Biochemist: Which surface of the target, a KTSC domain-containing protein from Aliarcobacter, does this nanobody cover?

The target sequence is: MEMIPVSSSAISHIGYDKNTKQMKITFKGSGTYDYCNVPESVFEAFKNASSIGTHYSKYIKDKYNCF

The starting nanobody is: QVQLVETGGGLVQPGGSLRLSCTASGFTFSDHSMNWVRQAPGKGLEWLSGINSDGDNAYYADSVKGRFTISRDNAKNTLYLQMNSLQPDDTAVYFCAKMSEHYDDDTGKLTREYYWGQGTQVTVSS

Modelled complex:
Amino acid sequence: MEMIPVSSSAISHIGYDKNTKQMKITFKGSGTYDYCNVPESVFEAFKNASSIGTHYSKYIKDKYNCF
Amino acid sequence: QVQLVETGGGLVQPGGSLRLSCTASGFTFSDHSMNWVRQAPGKGLEWLSGINSDGDNAYYADSVKGRFTISRDNAKNTLYLQMNSLQPDDTAVYFCAKMSEHYDDDTGKLTREYYWGQGTQVTVSS
């Protein structure tokens, strides 16, 4: 999947695969983590957020785990 | 502290049905996706199904698709698994599970913790 650079103090890149609904987030302090069953609309809202870190905390955190 | 308590297991004949429940406490249940996993005797954990935080989207492993239904009631902090057409291969301990993320916006550090309850035994036998 294509990893897109983002402007954030804590997150450097995000990526999404619409066919698998897998999302990846690269955290500046911890590396890259997988998220599963992510609707495309959720990724698009995240990509376009005015604050990537705040959006992660409010709408992504704990909601799209890969088990 | 996080607690997950599974109930509703038991002995059922092949072709039968059971409904499992999981009551949650110690966290904001409606903020988290939730999952069912199982462990058959002598086997590793198998993921069965997941549901997003508001209950709008449910996902299933191929082995249970069409037979099992996950649902949640956020007002009651309860996760459910309706299991139909049970077969001997479904014999296992069933666990309700969640993952919590701990995120430091200043450092960009993320850690993940996985939680499950004690499990509930399902035995499918004649």

Structural biologist: It covers strands, a helix and the loops beside them. With each chain numbered sequentially, not by an antibody scheme, CDR1 meets target D62, K63 and N65, while CDR3 lies across target F27, Y33, Y35 and Y56. Framework and CDR residues surround the target's terminal F67. All structures and binding changes here are computed, with no measurement to confirm them.

Biochemist: In the first step, how does the binder mutation K109R affect affinity?

Structural biologist: It has no discernible predicted effect. Lysine and arginine, both long and positive, rest against target G29 from this CDR3 position. The starting design remains the parent, the one we build on.

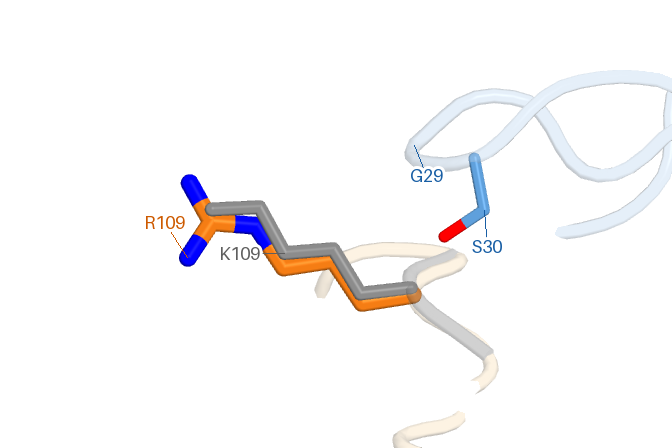
K109R near target G29 and S30, with the old side chain gray, the new one orange and target residues blue. Here and below, any dashes link polar atoms that lie close in one sampled model; the description keeps to bonds found in a majority of the models.

Biochemist: Is binding enhanced by G108Y?

Structural biologist: No, predicted binding is essentially unaltered. The CDR3 glycine's backbone hydrogen bond to target G29 gives way to tyrosine packing, and binder Y103 gains a bond to the target K28 backbone while leaving target Y56. Gains and losses may cancel, and glycine stays.

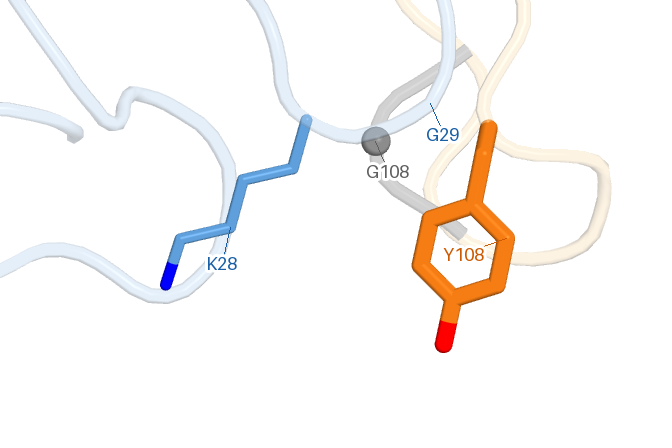
G108Y near target K28 and G29, with the old binder laid onto the new pose.

Biochemist: Does S33R give the target a stronger partner than the parent?

Structural biologist: Yes, a stronger one by prediction. This CDR1 serine hydrogen-bonds to target N65 and the K63 backbone. Arginine trades those for bonds to target N37 and the C36 backbone, keeping the main-chain pairing with target D62. Its reach and multiple donors probably suit this polar loop. S33R joins the parent.

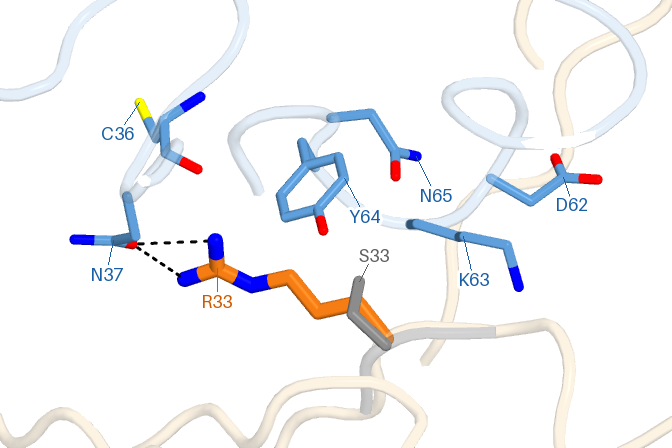
S33R among target C36, N37 and D62 through N65.

Biochemist: Compared with that parent, does S100F improve binding?

Structural biologist: No, computed binding declines, so serine stays. Either residue only grazes target D62, but its CDR3 neighbor E101 loses packing against target Y35 and N65. The bulky ring may disturb the loop without adding a useful contact.

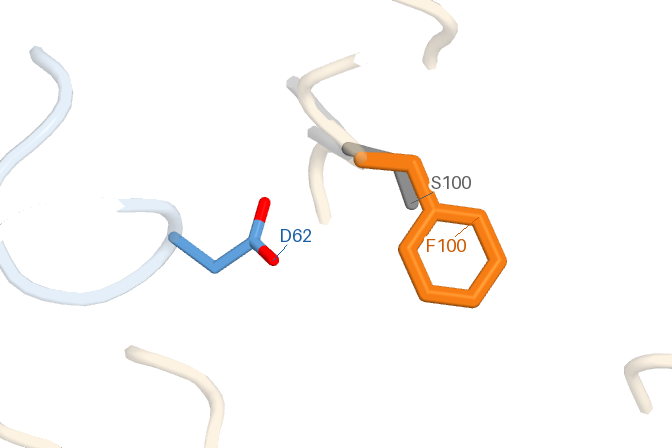
S100F beside target D62.

Biochemist: What do R33Y, A58T, M99F and R112Q together do to affinity?

Structural biologist: Predicted affinity falls sharply, and the set is dropped. The pose shifts, and tyrosine at binder position 33 lies against target K63 without arginine's hydrogen bonds. In CDR3, F99 adds packing on target D62 and F67, while Q112 loses the bond to target D34. CDR2 position 58 makes no lasting contact either way. No single mutation can take the blame.

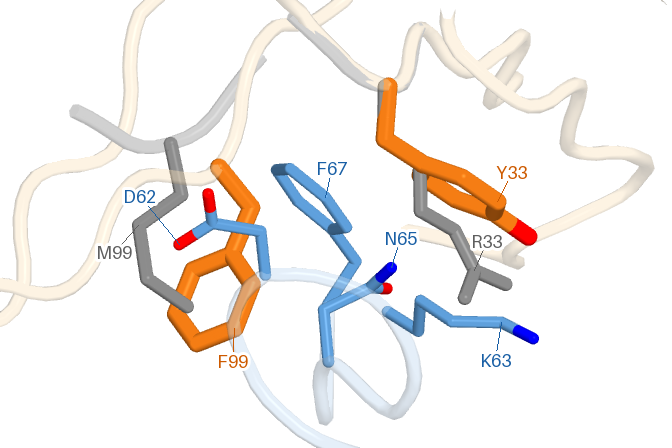
R33Y and M99F near target D62, K63, N65 and F67, with the old binder laid onto the new pose.

Biochemist: Does G108D enhance binding?

Structural biologist: No, modelled binding is diminished, and glycine stays. The backbone bond moves from target G29 to S30, and binder E101 loses its bond to the target D62 backbone and its packing on N65. Tyrosine gives up the G29 bond harmlessly, so the trouble may be the added charge in an already acidic loop.

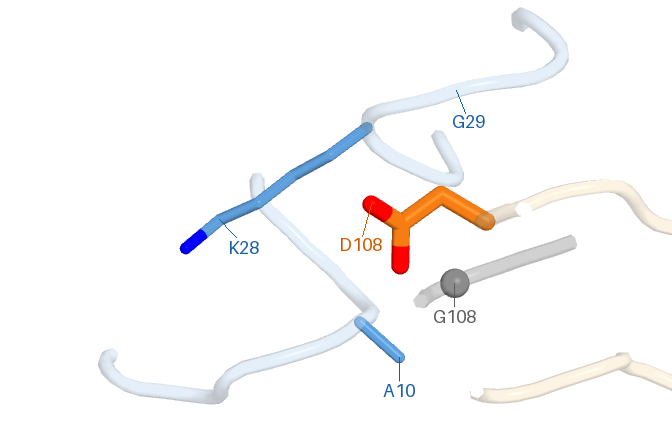
G108D near target A10, K28 and G29.

Biochemist: Does R112Q alone make a stronger partner?

Structural biologist: No, an equivalent one in the predictions. Glutamine still leans on target Y33 but lacks arginine's bond to the target D34 backbone, suggesting that bond is dispensable. The parent is unchanged.

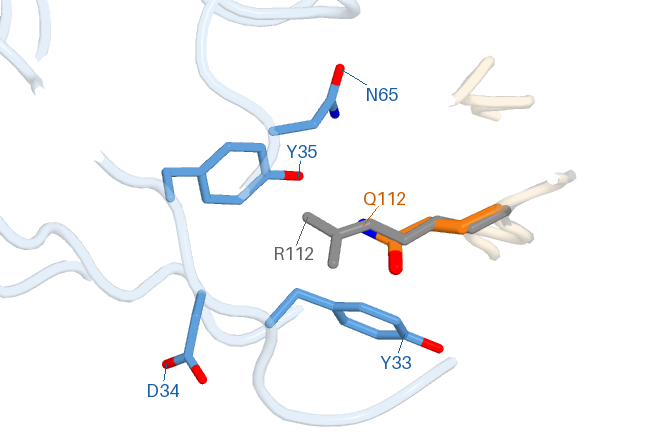
R112Q beside target Y33, D34, Y35 and N65.

Biochemist: Against the parent, is binding improved with E101R?

Structural biologist: No, predicted binding declines steeply. Glutamate hydrogen-bonds to target Y35 and Y56. Arginine bonds instead to target N65 and the D34 backbone, and binder Y103 comes away from target A10 and F27. A carboxylate can accept bonds from tyrosine hydroxyls, so a longer, positive donor probably fits poorly. E101 stays.

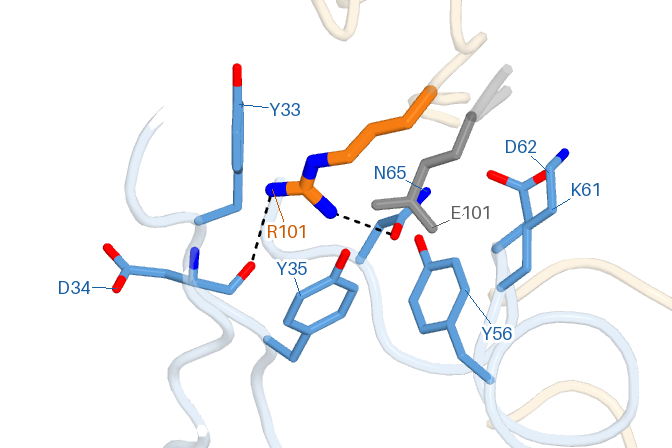
E101R among target Y33, D34, Y35, Y56, D62 and N65.

Biochemist: How does affinity respond to R33S, M99I, K109R and L110P?

Structural biologist: Computed affinity drops greatly, and none is kept. S33 lacks arginine's bonds to target C36 and N37. Proline, which has no backbone NH, loses CDR3 leucine's bond to target S30, along with its packing on Y56. These losses plausibly outweigh I99 reaching target F67 and R109 bonding to target G29.

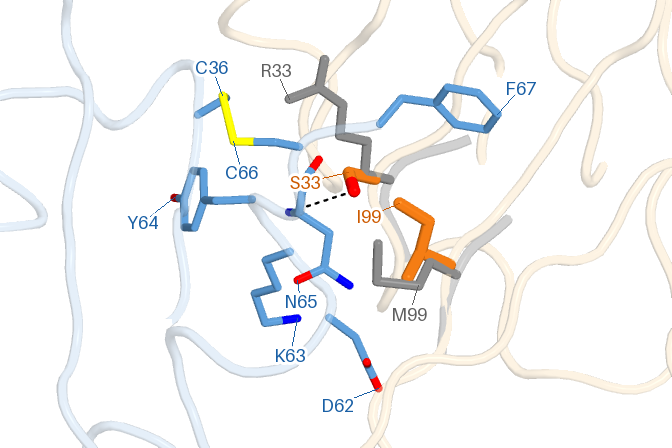
R33S and M99I near target C36 and D62 through F67.

Biochemist: Is binding enhanced by S53Y?

Structural biologist: No, it is essentially unaltered in the model. This CDR2 serine brushes target K63, whereas tyrosine packs against it. Binder R33 rearranges its bonds and Y103 loses target K61, with no apparent net benefit. Serine stays.

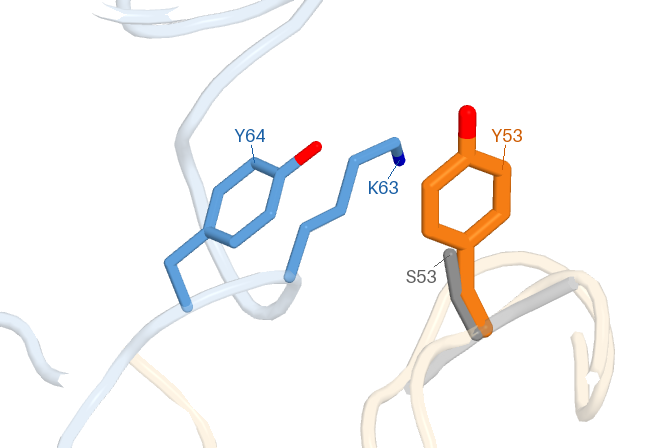
S53Y beside target K63 and Y64.

Biochemist: Do R33A, M99I, E101L and G108D give the target a stronger partner?

Structural biologist: No, a far weaker one is predicted, and the parent stands. No reliable pose emerges, so contacts cannot explain it. Removing the hydrogen-bonding side chains of binder R33 and E101 is a plausible cause, and G108D is unfavorable even alone.

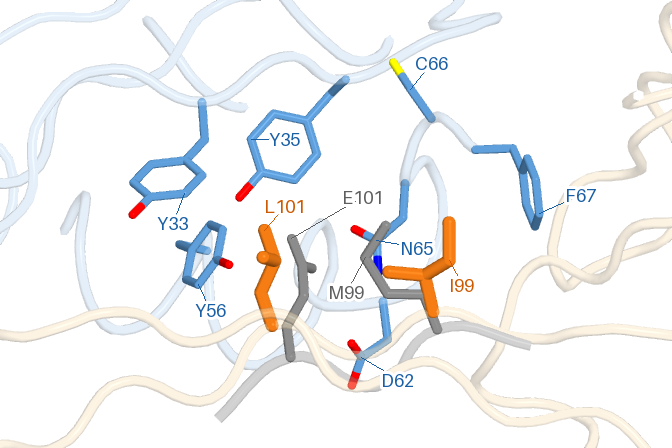
E101L and M99I with target Y33, Y35, Y56, D62, N65 and F67.

Biochemist: Compared with the parent, does M99I alone improve binding?

Structural biologist: Yes, predicted binding improves. Methionine packs against target N65 and makes a backbone bond to it. Isoleucine loses that bond but touches both target N65 and F67, so its compact, branched shape may fit better beside the ring. Although binder E101 loses contact with target Y35, M99I is carried forward.

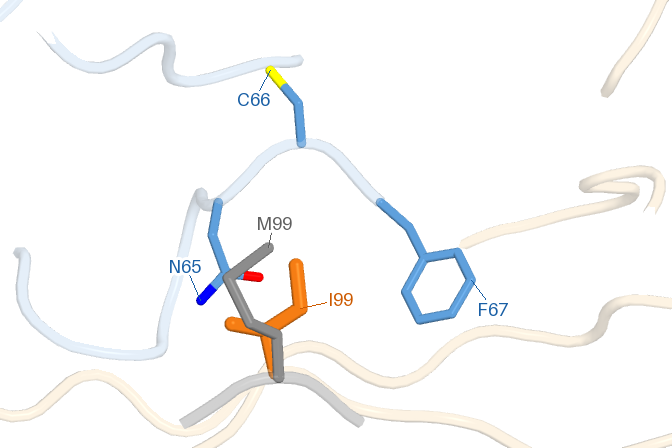
M99I beside target N65, C66 and F67.

Biochemist: What effect does K109R have on this new parent?

Structural biologist: None is discernible in computed affinity. Lysine rests on target G29, while arginine only skims G29 and S30, so that packing seems to matter little. Lysine stays.

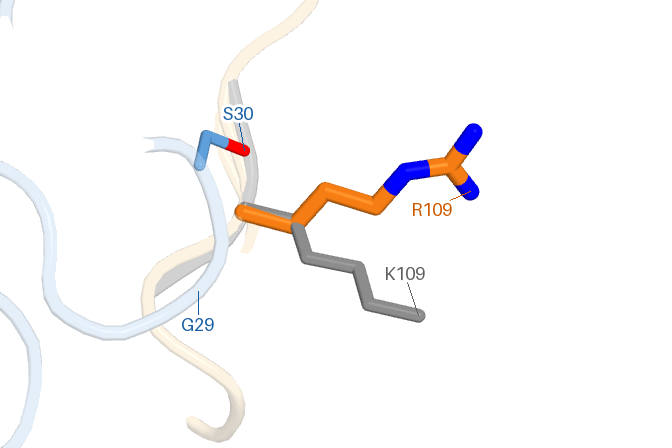
K109R near target G29 and S30.

Biochemist: Is binding enhanced by combining S100T, Y103F, K109R and L110H?

Structural biologist: Yes, it is predicted to be enhanced, and all four enter the parent. F103 keeps tyrosine's contacts with target A10, F27, G53 and Y56 and adds I11, in a largely nonpolar patch that may prefer a ring without a hydroxyl. H110, like leucine, packs against target F27 and Y33, but its polar ring also hydrogen-bonds to target Y35 and Y56. Binder E101 regains target Y35, while T100 and R109 hardly reach the target. Individual contributions cannot be separated.

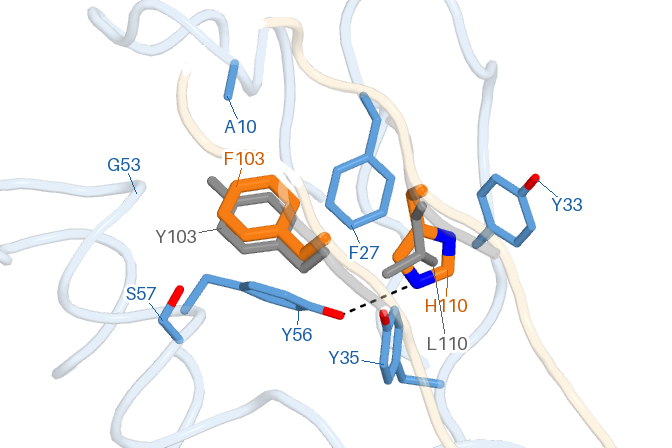
Y103F and L110H among target A10, F27, Y33, Y35, G53 and Y56.

Biochemist: Do H32K, R33W, K98W and R112W make a stronger partner?

Structural biologist: No, a much weaker one by prediction, so all are discarded. In CDR1, K32 loses histidine's hold on target D62. W33 still packs against target K63 and Y64 but loses arginine's web of bonds to the target backbone. In CDR3, W98 has no steady contact, and W112 trades the target D34 bond for wider packing. Added bulk apparently cannot replace the polar contacts.

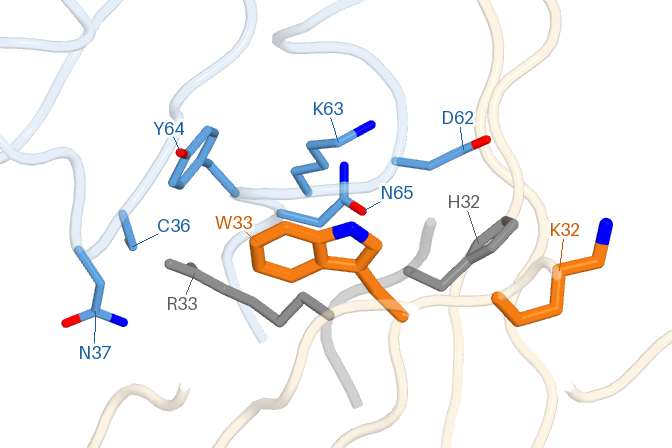
R33W and H32K near target C36, N37 and D62 through N65.

Biochemist: Relative to the parent, does Y114F improve binding?

Structural biologist: No, modelled binding is on a par. Either ring at this CDR3 position lies against target F67, so the hydroxyl seems unimportant. Tyrosine stays.

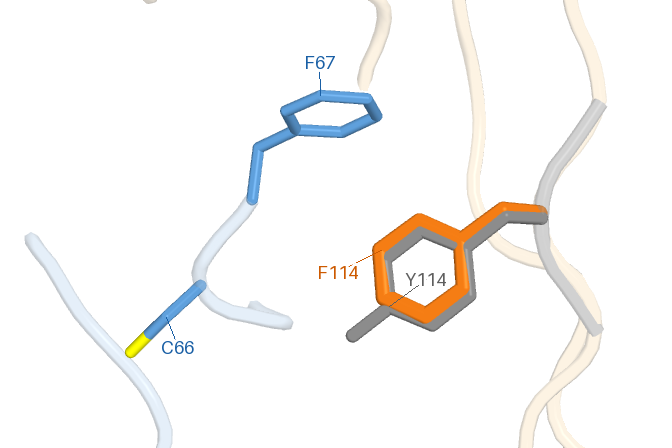
Y114F beside target C66 and F67.

Biochemist: Which design is best overall?

Structural biologist: The one carrying S33R, M99I, S100T, Y103F, K109R and L110H. It is predicted to bind far better than the start, with a confidently modelled interface.

Its sequence is: QVQLVETGGGLVQPGGSLRLSCTASGFTFSDHRMNWVRQAPGKGLEWLSGINSDGDNAYYADSVKGRFTISRDNAKNTLYLQMNSLQPDDTAVYFCAKITEHFDDDTGRHTREYYWGQGTQVTVSS

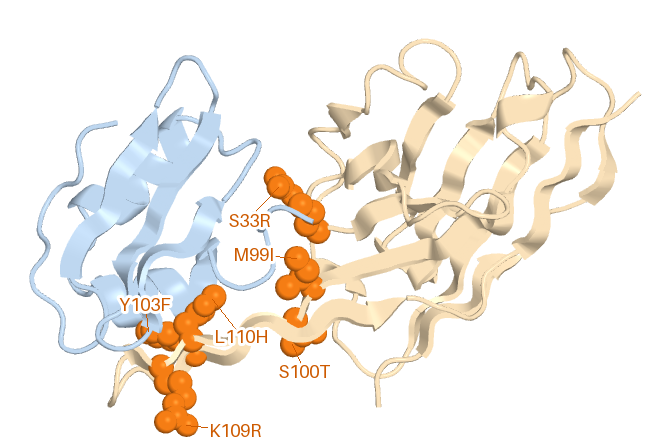
The final complex, with the target pale blue, the binder pale orange and side chains that differ from the start as orange spheres.

Biochemist: What does this target want from a binder?

Structural biologist: The predictions favor arginine at binder position 33, donating bonds to the target backbone at C36, N37 and K63 through N65. They favor isoleucine at 99 against target F67, and glutamate at 101 facing target Y35 and Y56. Phenylalanine at 103 in the nonpolar patch and histidine at 110 beside those tyrosines are supported only as part of a group. Binder positions 53, 109, 112 and 114 tolerate the single mutations tried, without gain.

The predictions disfavor arginine at 101, phenylalanine at 100 and aspartate at 108. Every combination that removes binder R33 also fares far worse, though other mutations always accompany that loss.